The starting design here is an antibody Fv, a heavy and a light variable domain, posed against a DUF5062 family protein from Aliagarivorans. Everything below is computed, not measured: a structure prediction model supplied the poses, and each edit's effect was judged by comparing how the model rated the interfaces. Numbering runs straight along each chain as shown.

Target: MKTYKHEAQMLKKALQVGELYAQQRGFAKFPAGTSEKDKVAAIYMLLAEDKQLTPLPKDKQTGPEMRHKLVLWLAKQLPEDHYLLET

Starting design, heavy then light: VH: EVQLVESGGGLVQPGGSLRLSCEASEITLSKSMMNWVRQAPGKGLEWVSIINVAGQTDYADSVKGRFTISRDNSKNTMYLQMNSLRAEDTAVYYCARGSLVRGLDFWGQGTLVTVSS VL: QSVLTQPPSVSAAPGQKVTISCSGSSSKFDEYDISWYQQLPGTAPKLLIYDDRMRPSGIPDRFSGSKSGTSATLGITGLQTGDEADYYCGTWDLITNSWVFGGGTKLTVL

Backbone model:
């Protein structure tokens, strides 16, 4: 299992890039006060629906597993020399 | 290499119309977040409009209701229809690609629009 | 973040270094990814720095970026006369669904 030195920053950036992705797909902005948990779930479901990531098995669709999927998805979007990709 | 080439600028009277084009090569515009950015003579950069991947559009307040961004995916070309032009619309107009992770990573050379009597 | 503030001009001699600031008024400035653009006289802007500190391919390492608190900084070392240009910071504002640019900084190399 791949672990990044900057996992928390990777998640934060994955949520930012994922929200931009959702806007490009025509979705409204998240309401003010939307929790990180809800943003993670919504972005994960959108990316899975769009086949941008391999869906988790139903019994593995937990908060931590979805966060990690978003981090892996972000890693594919970054240039190979990006500092966030350090392990 | 990615290239963005604007055209359609020129001299127009106030109240007139122009249609700008931005033809792209080596990228697919329908999969990109595309922008118009303008620069009045001696001034800074001013964002004008965006068309996103879903085809949704947005505009700066100064041009809302007068300008319309669109694209023709079969021609890989973006347009800016400018109506009811005013002197303050005089600027070089750039098309620029927005990237999910790289900002405005490709810019065209610009096309000059001059609105004058 | 609706406003990005830059000094109108900076200057330094060839071989020296200069910094250009980009200040935001929002307490959430650290959530924005800052990019920097170089506009040489008579040319289109060119992406110089993205994601606060990353250089695109072809940008020499004497250009650097950083961000802390409510300010971002472009650093240029080993100044050359060819660096004389206007420099803009910019960010995508997710609230307004628009690009926001600083007012620009004219760098003069004396």

In the starting pose, the antibody sat over a helical stretch of the target from Lys13 to Arg25, the loop just after it, and a second patch from Gln77 to Tyr83. The heavy chain's second CDR lay along target Gln23, Gln24, Arg25 and Gly26, with heavy Asn52 and Gln56 making hydrogen bonds to the target backbone. In the third heavy CDR, Leu100 and Val101 packed against Val17, Leu20, Tyr21, Gln77 and Leu78. On the light chain, Asp33 and Asp51 both made salt bridges with target Lys13, Arg53 and Met54 covered His82 and Tyr83, and the third CDR ran over Leu20, Gln23 and Lys29.

The first variant carried one edit, light Tyr50→Gly, at a framework position right beside the second light CDR. It was predicted to impair binding badly. Tyr50 had made only light contact with target Pro79 and His82, yet without its side chain the model no longer placed the complex with confidence. The likely reason is simple loss of size: glycine has no side chain to fill that space. Tyr50 stayed.

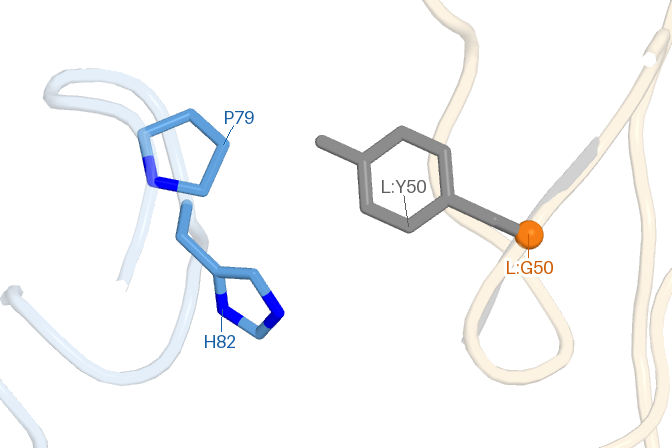
Light Tyr50→Gly laid onto the earlier design's pose, with the old side chain in gray, the new residue in orange and target Pro79 and His82 in blue. Here and below, any dashes link polar atoms that lie close in one sampled model; a bond that most other predictions lack is treated as absent in the text.

Next came a four-edit variant: heavy Val53→Leu + light Tyr50→Val + light Asp51→Ser + light Arg53→Tyr. Compared with the running best, still the starting design, binding was again predicted to be much weaker. In that design heavy Val53 packed on target Gln24, light Asp51 paired with Lys13 and hydrogen-bonded to His82, and light Arg53 lay against Tyr83. None of these could be traced in the variant, whose pose was unreliable. Serine carries no charge to offer Lys13, which may be part of the problem, but four edits moved together and the blame can't be divided.

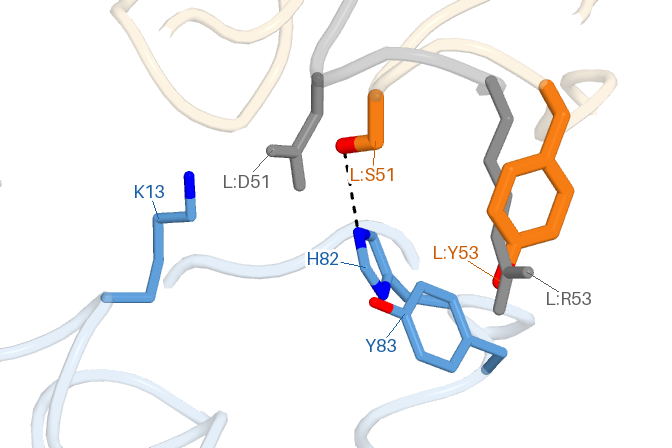
Light Asp51→Ser and Arg53→Tyr, shown with target Lys13, His82 and Tyr83.

The third variant paired heavy Ala54→Gln, in the second CDR, with heavy Arg102→Ser, in the third. Predicted binding was impaired, though not as severely as in the two variants before. Ala54 had shared a backbone-to-backbone hydrogen bond with target Gln24 and packed on Arg25, while Arg102 only grazed Pro79. The model gave no trustworthy pose for the new pair. Glutamine is much bulkier than alanine and may have crowded a close backbone contact, but the pairing leaves that unproven. Both edits were dropped.

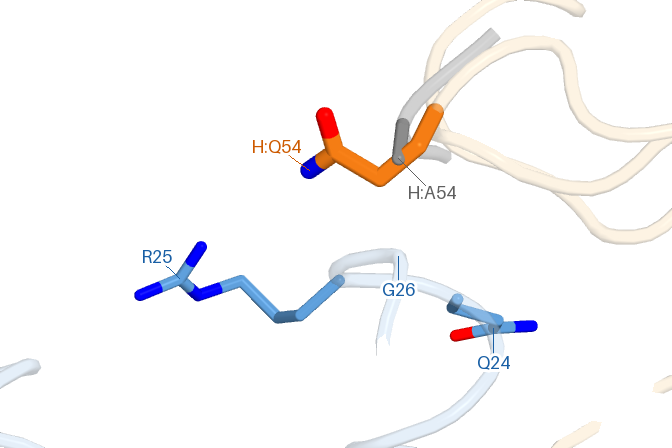
Heavy Ala54→Gln beside target Gln24, Arg25 and Gly26.

Light Glu31→Ser + light Met54→Trp followed, in the first and second light CDRs. This variant was predicted to bind far worse than the running best. Glu31 had used its backbone to hydrogen-bond target Gln16, something a serine could in principle still do. Met54 had packed on His82 and Tyr83, and tryptophan is larger and more rigid, so a poor fit there is plausible. With no dependable pose and two edits at once, that remains a guess.

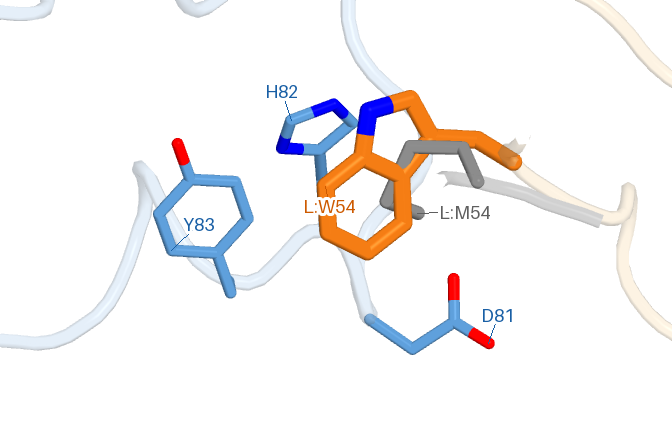
Light Met54→Trp near target Asp81, His82 and Tyr83.

The fifth variant returned to the third heavy CDR with a single edit, heavy Arg102→Trp. The prediction was for weaker binding, a plain loss rather than a collapse. Arg102 had little contact to lose, just a light touch on target Pro79. Tryptophan can pack well on proline in general, but here the model found no settled arrangement, perhaps because the side chain was too big for the space. Arg102 was kept.

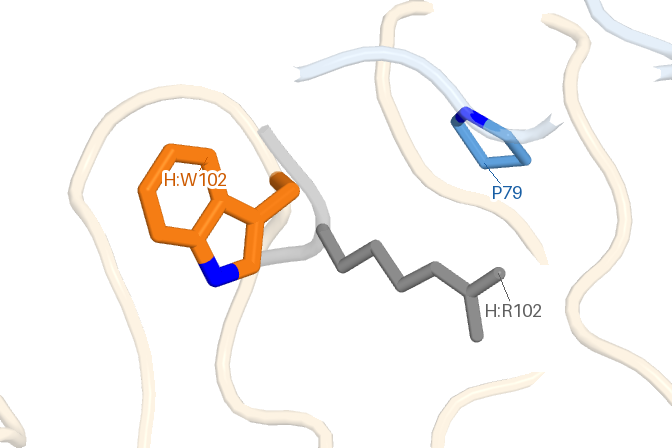
Heavy Arg102→Trp laid onto the earlier design's pose, with target Pro79.

Light Asn97→Val, near the end of the third light CDR, was also made alone. It was predicted to improve binding, and it became the running best. Asn97 had only brushed target Gln23; Val97 packed on it. Light Trp92 also gained a hydrogen bond to Gln23, and light Leu94 now packed on Glu19 as well as Leu20. A small greasy side chain probably suits this spot better than a polar one that had found no hydrogen-bond partner on the target.

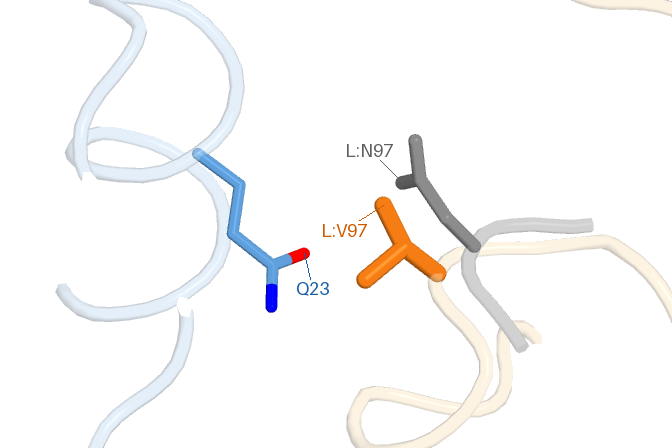
Light Asn97→Val against target Gln23.

With Val97 in place, the next variant made a conservative swap, light Glu31→Asp, in the first light CDR. Predicted binding was essentially unchanged, so Glu31 stayed. The backbone hydrogen bond to target Gln16 survived, as expected when only the side chain changes. Asp31 also packed on Lys12 and formed a salt bridge with it, opposite charges meeting as they should. The contacts don't explain why this brought no gain; an exposed salt bridge often adds little, which may be the case here.

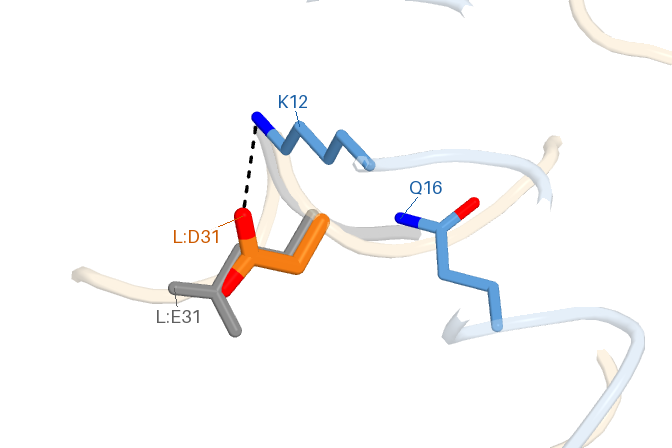
Light Glu31→Asp with target Lys12 and Gln16.

A broader variant then changed both third CDRs: heavy Ser99→Tyr + heavy Leu100→Asn + light Leu94→Tyr + light Ile95→Leu. It was predicted to impair binding severely. In the running best, heavy Leu100 packed on target Val17, Leu20 and Tyr21, and light Leu94 packed on Glu19 and Leu20 while its backbone hydrogen-bonded Gln23. Light Ile95 made a backbone hydrogen bond to Lys29, and heavy Ser99 hardly met Leu20. The model could not place the variant reliably. Putting polar asparagine where leucine had sat among largely hydrophobic neighbors is a likely contributor, though not one this variant isolates.

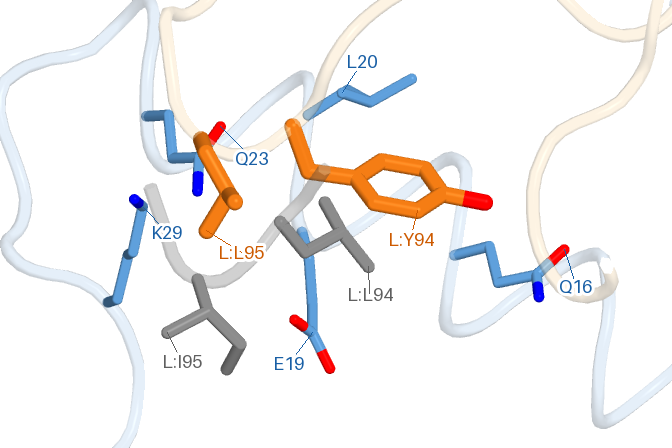
Light Leu94→Tyr and Ile95→Leu with target Gln16, Glu19, Leu20, Gln23 and Lys29.

Light Asp33→Pro, a lone edit in the first light CDR, came next. The predicted loss of binding was large. Asp33 had packed on target Lys13 and formed a salt bridge with it; Pro33 packed on Leu20 instead, and the whole pose shifted. Heavy Asn52 lost its hydrogen bond to the backbone of Gln23, and light Lys28 ended up near target Lys29, like charge facing like. Losing the negative charge opposite Lys13 is the most natural explanation. Asp33 remained.

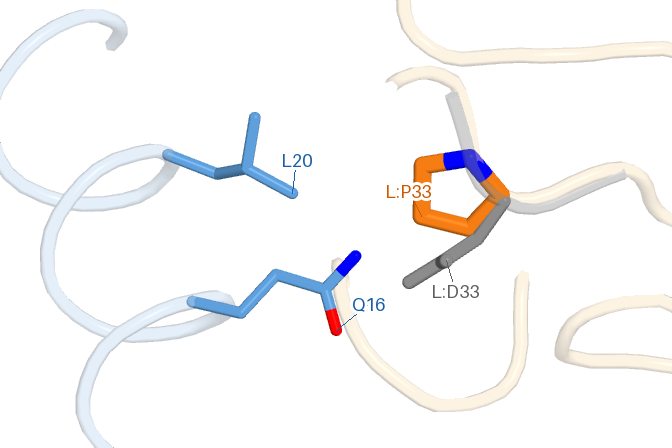
Light Asp33→Pro, with the old binder laid onto the new pose and target Gln16 and Leu20 drawn.

The tenth variant reversed a charge in the second light CDR: light Arg53→Glu. Binding was predicted to suffer heavily. Arg53 had packed along target Tyr83, and no confident pose was available to show what the glutamate did. Since tyrosine at this position had also appeared in a failed variant, the long, positively charged arginine seems to be what suits the neighborhood of Tyr83, though only the glutamate result stands on its own.

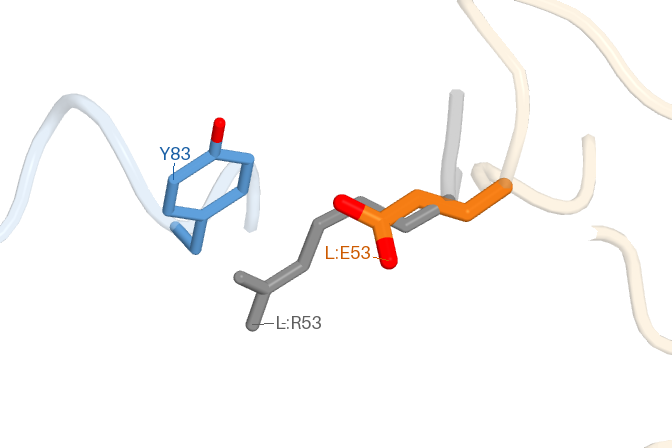
Light Arg53→Glu beside target Tyr83.

Heavy Ala54→Leu + light Leu94→Gln put one edit on each chain. Against the running best, the variant was predicted to bind much more weakly. Ala54 had kept its backbone-to-backbone hydrogen bond with target Gln24, and Leu94 still packed on Glu19 and Leu20. Glutamine is a polar replacement for a side chain resting partly on leucine, a plausible cost, but the pose was too uncertain to show it and the leucine at 54 may share the blame. Neither edit was kept.

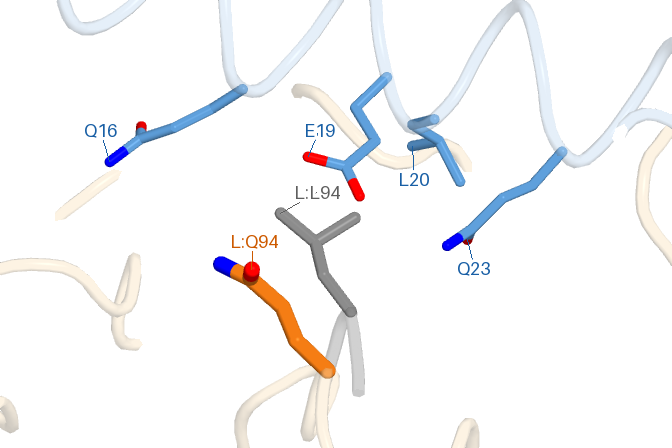
Light Leu94→Gln laid onto the earlier design's pose, with target Gln16, Glu19, Leu20 and Gln23.

Light Ile95→Asp then changed a single residue in the third light CDR. It was predicted to improve binding and was carried forward. Residue 95 held target Lys29 through a backbone hydrogen bond both before and after. What differs is the side chain: an acid now sits near a lysine, and that opposite charge probably helps even though no salt bridge was seen. Heavy Ala54 also regained its packing on Arg25, and light Tyr50 now packed on Pro79.

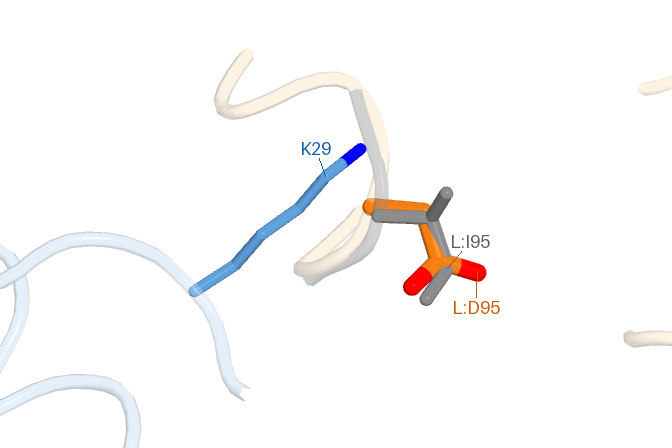
Light Ile95→Asp with target Lys29.

Another four-edit variant followed: heavy Val53→Thr + heavy Gly98→Gln + heavy Ser99→Asp + light Trp92→Tyr. The model predicted better binding, and all four edits joined the running best. Thr53 kept the backbone pairing with target Gln24 and added a side-chain hydrogen bond to that residue's backbone. Tyr92 still packed on Leu20 and hydrogen-bonded Gln23, now packing on Gln23 too. Gln98 barely reached Leu20, and Asp99 had no steady contact. There were losses as well, since heavy Ala54 let go of Gln24 and Arg25 and heavy Leu100 came off Val17. Threonine's added hydrogen bond is a reasonable source of the gain, but no edit can be credited separately.

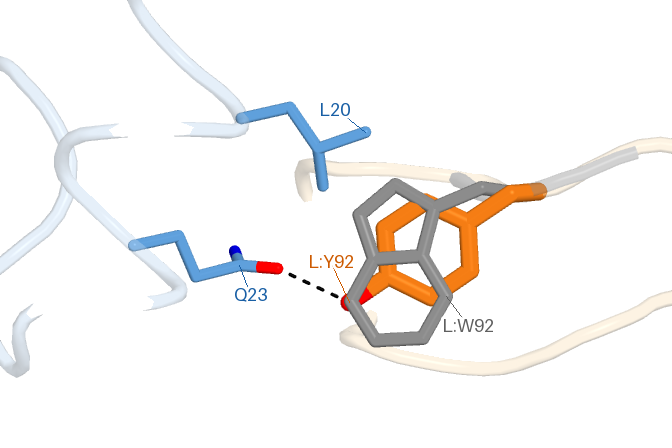
Light Trp92→Tyr with target Leu20 and Gln23.

Heavy Met33→Leu + heavy Arg102→Leu, in the first and third heavy CDRs, made up the next variant. Binding was again predicted to improve, so this pair became part of the running best. Leu33 packed on target Leu20 and Gln24 just as Met33 had. Leu102 did something new, packing on Pro79 where arginine had only grazed it, and light Tyr50 now packed on His82. A mid-sized hydrophobic side chain is a sensible partner for proline, so the change at 102 may matter more, but the two were not separated.

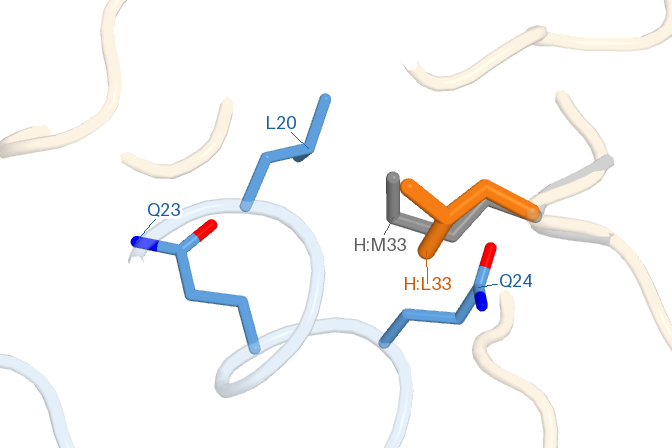
Heavy Met33→Leu with target Leu20, Gln23 and Gln24.

The last variant carried heavy Leu33→Ser + heavy Asn52→Gln + heavy Gln56→Thr + heavy Val101→Ser. It was predicted to impair binding, a plain loss. Ser33 gained a hydrogen bond to target Gln24 but no longer packed on Leu20. Gln52 lost the hydrogen bond to the backbone of Gln23, and Thr56 lost the one to Gly26. Ser101 hydrogen-bonded the backbone of Gln77 but gave up its packing on Val17 and Leu78. Heavy Ala54 and Leu100 recovered some earlier contacts, evidently not enough to compensate. Trading hydrophobic side chains for small polar ones probably hurt, though the four effects can't be pulled apart.

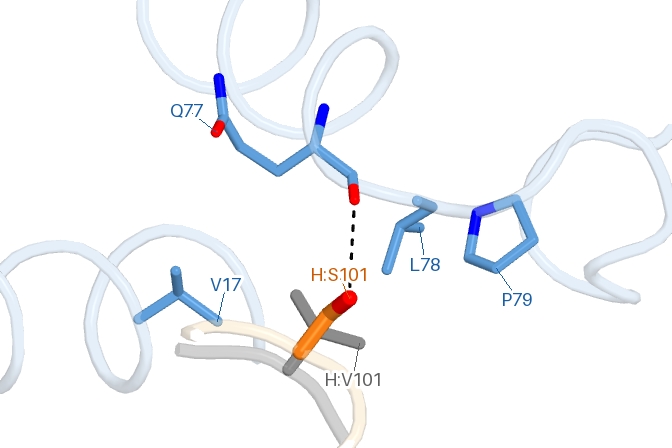
Heavy Val101→Ser with target Val17, Gln77, Leu78 and Pro79.

That leaves the variant with heavy Leu33 and Leu102 as the overall best, and its predicted improvement over the starting design was large.

Final design, heavy then light: VH: EVQLVESGGGLVQPGGSLRLSCEASEITLSKSLMNWVRQAPGKGLEWVSIINTAGQTDYADSVKGRFTISRDNSKNTMYLQMNSLRAEDTAVYYCARQDLVLGLDFWGQGTLVTVSS VL: QSVLTQPPSVSAAPGQKVTISCSGSSSKFDEYDISWYQQLPGTAPKLLIYDDRMRPSGIPDRFSGSKSGTSATLGITGLQTGDEADYYCGTYDLDTVSWVFGGGTKLTVL

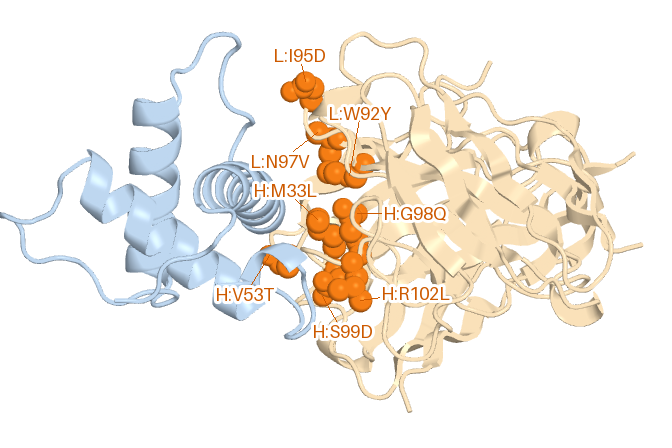
The whole final complex, target in pale blue and binder in pale orange, with the side chains that differ from the start as orange spheres.

So what does this target want from a binder? The predictions favor negative charge facing Lys13. Light Asp33 has the clearest support, since replacing it alone was costly; light Asp51 makes the same kind of contact but was only changed in company. An acid at light 95, near Lys29, was favored on its own.

Around Leu20, they favor hydrophobic or aromatic side chains: leucine at heavy 33, heavy 100 and light 94, and tyrosine at light 92. Valine at heavy 101 serves Val17 and Leu78 in the same way. Polar replacements at heavy 33, 100 and 101 and at light 94 appeared only in variants that lost, always alongside other edits. Valine at light 97, packed on Gln23, was favored by itself.

Along the backbone from Gln23 to Gly26, side chains that can hydrogen-bond look best: asparagine at heavy 52, threonine at 53 and glutamine at 56, with small alanine at 54. The support here comes from combined edits, so hold it loosely.

At the Pro79 to Tyr83 end, keep light Tyr50 and light Arg53; glycine at the first and glutamate at the second were each predicted to be very damaging. Methionine at light 54 is the safer choice over tryptophan, on weaker evidence. At heavy 102, leucine looks suitable and tryptophan does not. Light 31 tolerates either acid, so it is a poor place to look for gains.